The target is an SH3 domain-containing protein from Rhabditida: MIIYSLSTATIYILLEFSLFPFSYVSPFSVLSGGYVVIHEYAPSNGAAPLVLGERVHVVDNGDPDWLHGFREHDRTERLLSFPATCVAMVQPGEQAMKILQNVAVPEIKLRLYRDQVVFAQPDSLHDGKVTVRTAHNAFAPCPLSSLALV

We start from this minibinder: MSREERKERLLKKIKALIKIAKKAKKKKPSEEIKFILSELKYLEEYANKPYPPIDFLEEQFKSWKDDLKEFIEKYFGINGEDLIEEIFSQ

This is the structural model for those sequences.
């Protein structure tokens, strides 16, 4: 986990080198480059449903609408196919969270909806509110009391 | 109702509102109209994806009803409330 990278000034390195030894780089934890389930999906083949907040790794796909990947905790890396609409990439330092009840942000004419997955920004808690990013890259202040871990 | 039927019903409503928002933009451009049009186009794109999250999109669209009603009344006057009720009743 990259808690200390939430302080933006200390993060200098994206791991552009693939899986080679990190010996010449990293005083810092590897950034989370995975995806999180933002809408539940029940595969037609009977595999267990992808549930909100579940983390997946996406494997290369030539199809922008149907992704391939595997569950983060599946050590066998069994490939699944799922709609691109059901997942979103987690950016460095973000915490995926679920909206507990509808939140209006009238200043930017945005609404956050119950059960929507959003991404809490690092070091953004001020006066009971956290900045969150939506899956379509809108940023909004959100009461912490309206957020739950997924 | 099937997922496909729900999707098509939702898209019909979204497209109707996009048409109205474009007319409002022509009449009196504003940042508010640009934002509303952008959000409606985002919803249209999302609903047209394979396996769209229909329950979520319907709830998101429904939550816009009062704001859209206010917007329509602002730009089209006394017919705005009736127009919105017609669209949301479909």
């Amino acid at each position: 986990m990259i808690i200390y990278s939430l302080s933006t000034a200390t993060i200098y390195i994206l791991l552009e080198f693939s899986l080679f030894p990190f010996s010449y780089v990293s005083p810092f934890s590897v950034l989370s480059g995975g995806y999180v389930v933002i809408h539940e999906y029940a595969p037609s083949n009977g595999a267990a449903p992808l549930v909100l907040g579940e983390r997946v790794h996406v494997v290369d796909n030539g199809d922008p609408d149907w992704l391939h990947g595997f569950r983060e905790h599946d050590r066998t890396e069994r490939l699944l196919s799922f709609p691109a609409t059901c997942v979103a990439m987690v950016q460095p330092g973000e915490q995926a969270m679920k909206i507990l009840q509808n939140v209006a942000v009238p200043e930017i004419k945005l609404r956050l909806y119950r059960d929507q997955v959003v991404f809490a920004q690092p070091d953004s808690l001020h006066d009971g509110k956290v900045t969150v990013r939506t899956a379509h890259n809108a940023f909004a202040p959100c009461p912490l009391s309206s957020l739950a871990l997924v | 109702m099937s997922r496909e039927e729900r999707k098509e019903r939702l898209l019909k409503k979204i497209k109707a509102l996009i048409k109205i928002a474009k007319k409002a933009k022509k009449k009196k451009p504003s940042e508010e109209i640009k934002f509303i049009l952008s959000e409606l186009k985002y919803l249209e794109e999302y609903a047209n994806k394979p396996y769209p999250p229909i329950d979520f999109l319907e709830e998101q669209f429904k939550s816009w009803k009062d704001d859209l009603k206010e917007f329509i009344e602002k730009y089209f006057g006394i017919n705005g409330e009736d127009l919105i009720e017609e669209i949301f009743s479909q």

The site combines the target's strand residues W66, P83, K109, R111 and Q116, loop residues such as H39, Y41, D65, Y113 and H136, and helical residues including T85 and C86. The binder meets it with its second and third helices and the loop between them. Every structure here is a model, and every verdict on binding is a prediction drawn from the modeled interface.

## Step 1

We begin with E32Q+Y51L, and predicted binding is reduced. In the starting design, E32 only grazes the target's K109, while Y51, in the binder's loop, lies against the target's Y41 and P83. The variant cannot be placed reliably. Losing the aromatic ring is a plausible cause, though the two changes are not separated.

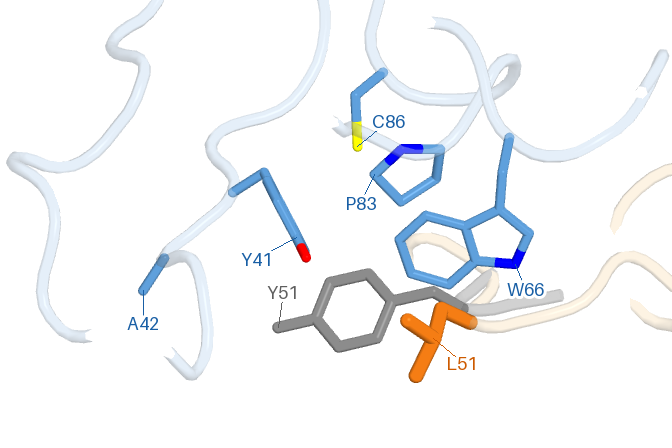
Y51L is laid onto the earlier pose near Y41, W66 and P83, with the old side chain gray, the new one orange and target residues blue. Only one of the repeated predictions is pictured each time, with dashes for its possible hydrogen bonds; the text goes by what most predictions agree on, which may be fewer bonds.

## Step 2

P50K+F56D is strongly disfavored by the calculation. The loop's P50 rests on the target's D65 and W66, and F56, in helix 3, on its H39, Y113 and Q116. No dependable binding mode remains. Both changes put charge where a nonpolar ring sat, so either could be responsible.

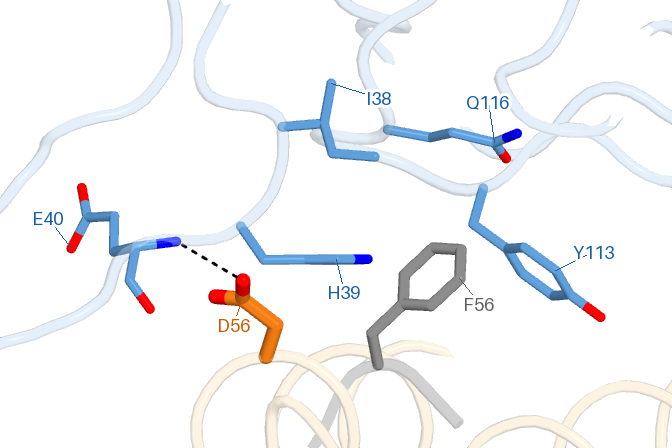
F56D is shown with the target's H39, Y113 and Q116.

## Step 3

With E32V+F35A, predicted binding is essentially unchanged. In helix 2, valine brushes the target's K109 as glutamate did, and alanine still reaches it, so a large ring at 35 seems dispensable here. Elsewhere the binder's Y46 loses its hydrogen bond to the target's H39, while S63 gains one to R111. We keep the starting design.

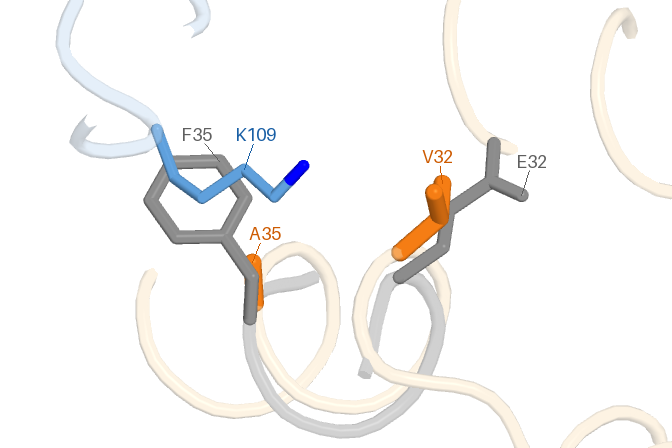
F35A+E32V is shown by the target's K109, with the old binder laid onto the new pose.

## Step 4

K74E lowers predicted affinity. K74, in helix 3, has no lasting contact with the target, yet reversing its charge leaves the pose uncertain. The contacts do not explain this.

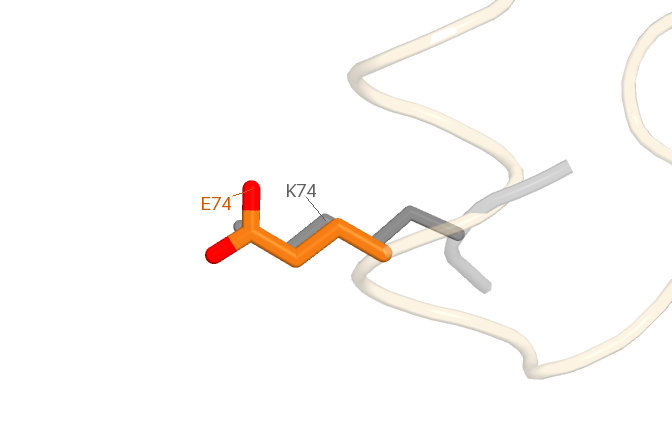
K74E is shown with no target residue near enough to draw.

## Step 5

E45F+E59I is expected to enhance affinity, and it becomes the current lead. Neither glutamate held the target steadily, and F45, in helix 2, does not either. I59, in helix 3, now leans on the target's R114, whose long side chain offers some nonpolar surface. The binder's Y51 also gains a hydrogen bond to the backbone of the target's A42, while Y46 loses its bond to H39. The new packing may help, but credit belongs to the pair.

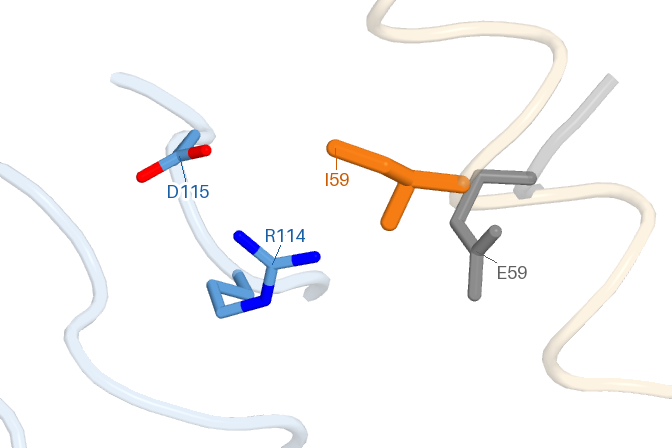
E59I is shown with the target's R114 and D115.

## Step 6

For Q60K, predicted binding is much weaker. Q60, in helix 3, sits against the target's Y113, and with lysine the model finds no convincing placement. A positive charge may be unwelcome so near the target's R111.

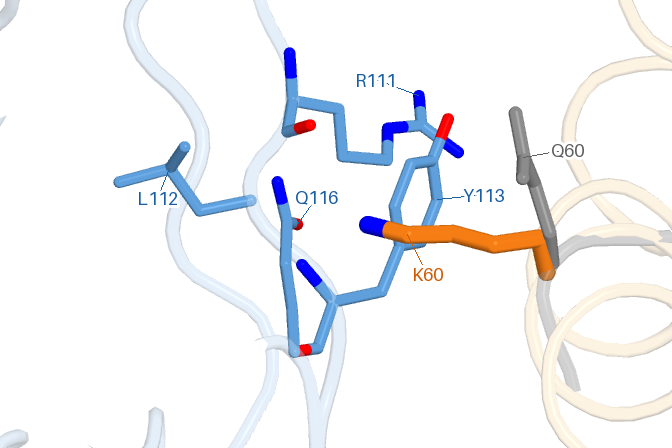
Q60K is laid onto the earlier pose beside the target's R111, Y113 and Q116.

## Step 7

Next is K34D+S63D, and predicted binding is improved. Position 34, in helix 2, makes no regular contact before or after. In helix 3, S63 touched the target's Y113 and made a backbone hydrogen bond with R111. D63 lies against both, forming a salt bridge with R111 and a hydrogen bond to Y113, although the binder's W64 loses its own bond to that tyrosine. Charge pairing is the likely benefit, but it is not tested alone. Both changes join the current lead.

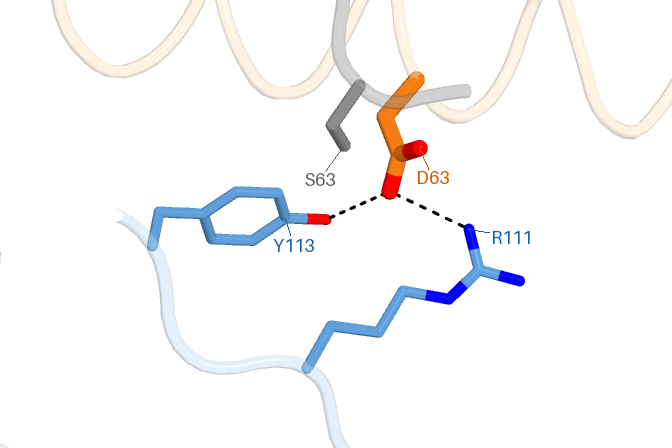
S63D is shown with the target's R111 and Y113, the old binder laid onto the new pose.

## Step 8

P50I+P52Y sharply reduces predicted binding. P50 contacts the target's D65 and W66 and makes a backbone hydrogen bond with T85, which P52 just skims. The variant has no trustworthy pose. Proline restricts the backbone, so these replacements may loosen the binder's loop.

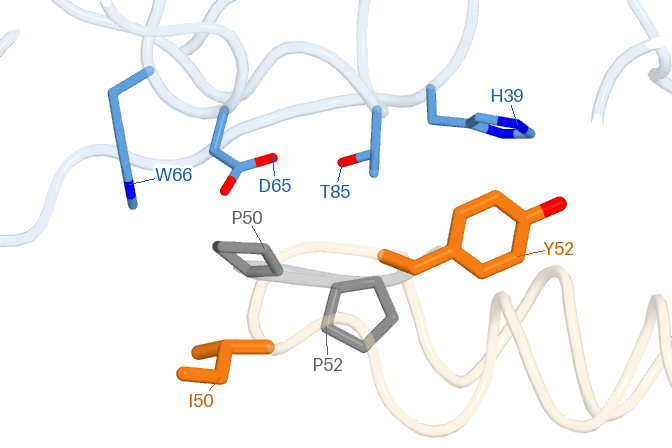
P50I+P52Y is laid onto the earlier pose near the target's D65, W66 and T85.

## Step 9

Predicted affinity is far lower with Y51V. In the current lead, this tyrosine nestles against the target's Y41, P83 and C86 and hydrogen-bonds to A42 and T85. With valine, the complex is no longer modeled reliably. This single change suggests that a short, branched side chain cannot fill the ring's place, consistent with the earlier leucine variant.

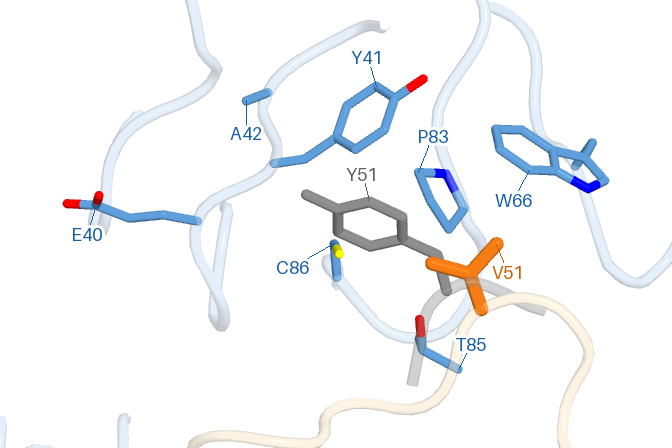
Y51V is laid onto the earlier pose among the target's Y41, A42, P83 and C86.

## Step 10

The calculation disfavors N79K. Neither side chain at this helix 4 position engages the target. The binder's D63, however, loses its packing with the target's R111 and its hydrogen bond to Y113, and bonds to N102 instead. The effect appears indirect, and its route is unclear.

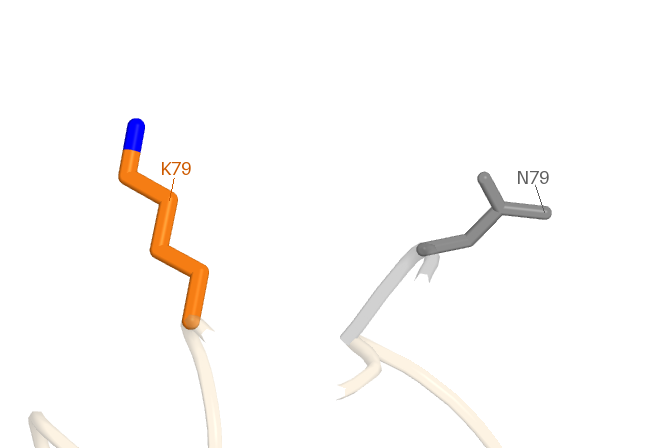
N79K is shown with the old binder laid onto the new pose and no target residue in range.

## Step 11

Y51F+D67E is expected to reduce affinity greatly. F51 keeps the ring contacts and the backbone bond to the target's T85 but, lacking a hydroxyl, loses the bond to A42. In helix 3, E67 preserves the salt bridge with the target's R111 and adds packing there. The missing hydroxyl or the longer acid could be costly, though the contacts change little for so large a drop.

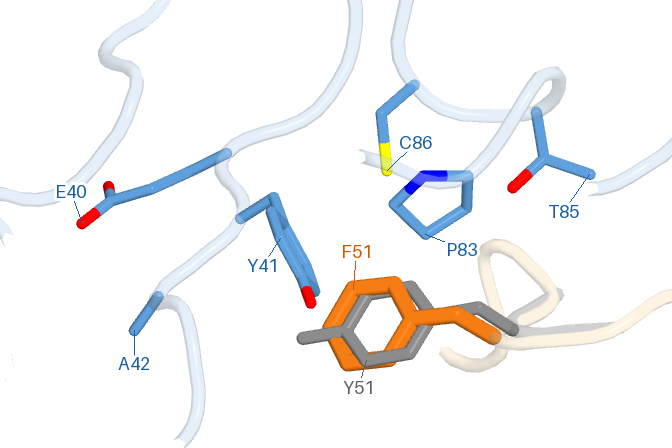
Y51F is shown with the target's Y41, A42, P83 and C86.

## Step 12

F35Y+F56Y makes predicted binding much weaker. The binder moves, and Y35 leaves the target's K109 for a faint touch on I108. Y56 still meets the target's H39 and Q116, now hydrogen-bonding to the latter, but loses Y113. The added hydroxyls may not fit the original arrangement, and a new hydrogen bond evidently need not compensate.

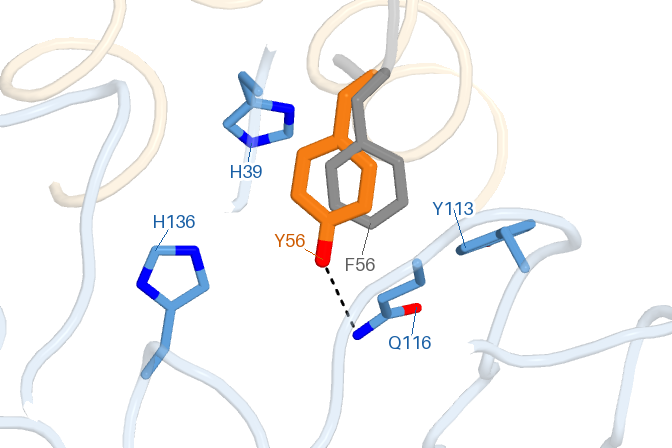
F56Y is shown with the target's H39, Y113, Q116 and H136.

## Step 13

With Y51F+Q60H, predicted affinity is again far lower. The changes alter the binder's contact points at the target's Y41 and Y113, and no reliable pose emerges. Both variants carrying F51 fare poorly, but each includes a second change, so the hydroxyl's role stays unsettled.

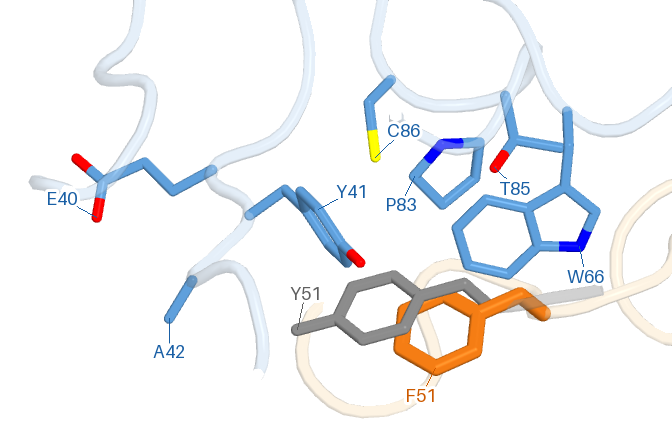
Y51F is shown near the target's Y41, A42, W66 and P83.

## Step 14

P53V is heavily disfavored by the calculation. This loop proline lies against the target's H39, and the valine variant cannot be positioned with confidence. Since valine is also small and nonpolar, proline's shape or backbone restraint probably matters.

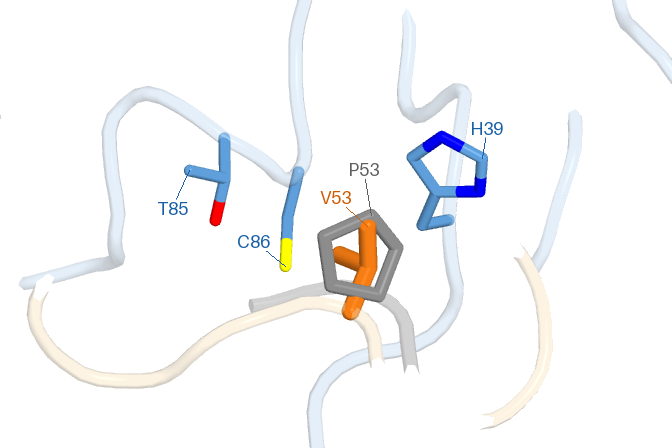
P53V is laid onto the earlier pose by the target's H39, T85 and C86.

## Step 15

Predicted binding is reduced by F35K+E39L, both in helix 2. The binder shifts, and L39 loses the glutamate's glancing contact with the target's S7. K35 still touches the target's K109, bringing like charges together. Repulsion would fit the earlier tolerance of alanine there, but the leucine may contribute too.

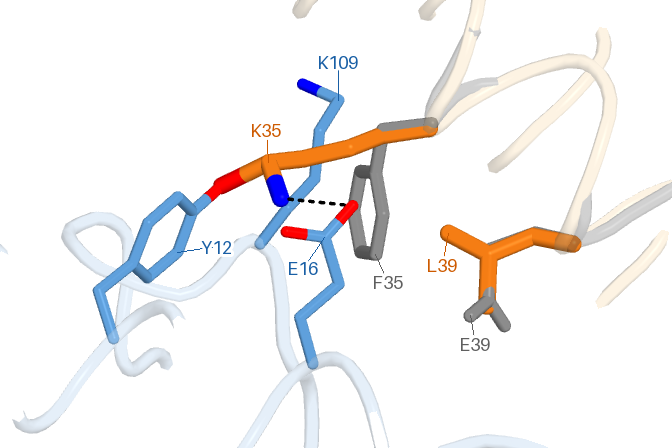
F35K+E39L is shown near the target's Y12, E16 and K109, the old binder laid onto the new pose.

## Step 16

With E39W, predicted affinity is much higher, and we carry it forward. The binder's E39 scarcely reached the target's S7, and W39 makes no persistent contact at all. Instead the binder resettles: P53 gains the target's T85, and D63 gains a backbone hydrogen bond with R111 while losing its packing there. P50 leaves the target's W66, and Y51 loses its bond to A42. Tryptophan may act through this repositioning, but the contacts do not explain the size of the gain.

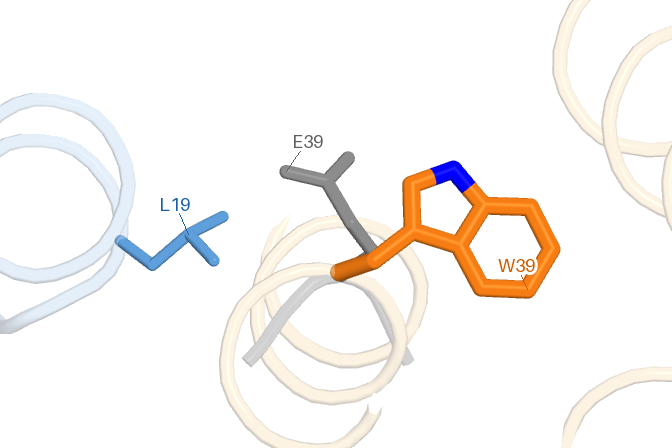
E39W is shown near the target's L19, with the old binder laid onto the new pose.

## What the predictions favor

The best design carries K34D+E39W+E45F+E59I+S63D. Its interface is modeled confidently, and its predicted binding is much stronger than the start's.

Its sequence is: MSREERKERLLKKIKALIKIAKKAKKKKPSEEIDFILSWLKYLEFYANKPYPPIDFLEIQFKDWKDDLKEFIEKYFGINGEDLIEEIFSQ

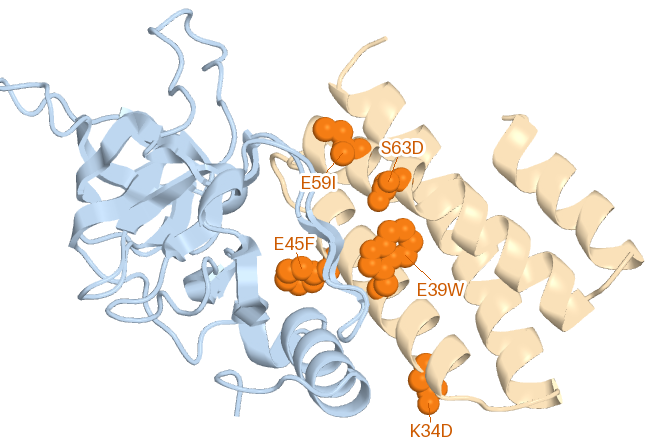
The final complex has the target pale blue, the binder pale orange and the changed side chains as orange spheres.

The predictions favor a binder loop that keeps its prolines, especially P53 against the target's H39 and T85. They favor tyrosine at 51, its ring against the target's Y41, P83 and C86, although its bond to A42 is not essential.

On helix 3, they favor F56, I59, a neutral Q60 and W64 around the target's Y113, with aspartates at 63 and 67 pairing with R111. On helix 2, tryptophan is favored at 39 despite lacking a stable contact, while position 35, facing the target's K109, appears to accept a large or small nonpolar side chain.

The changes to avoid are valine at 51 or 53, lysine at 60 and, away from the interface, K74E and N79K. With less certainty, because they come only in pairs, the predictions also discourage charged or hydroxyl-bearing replacements at 35 and 56.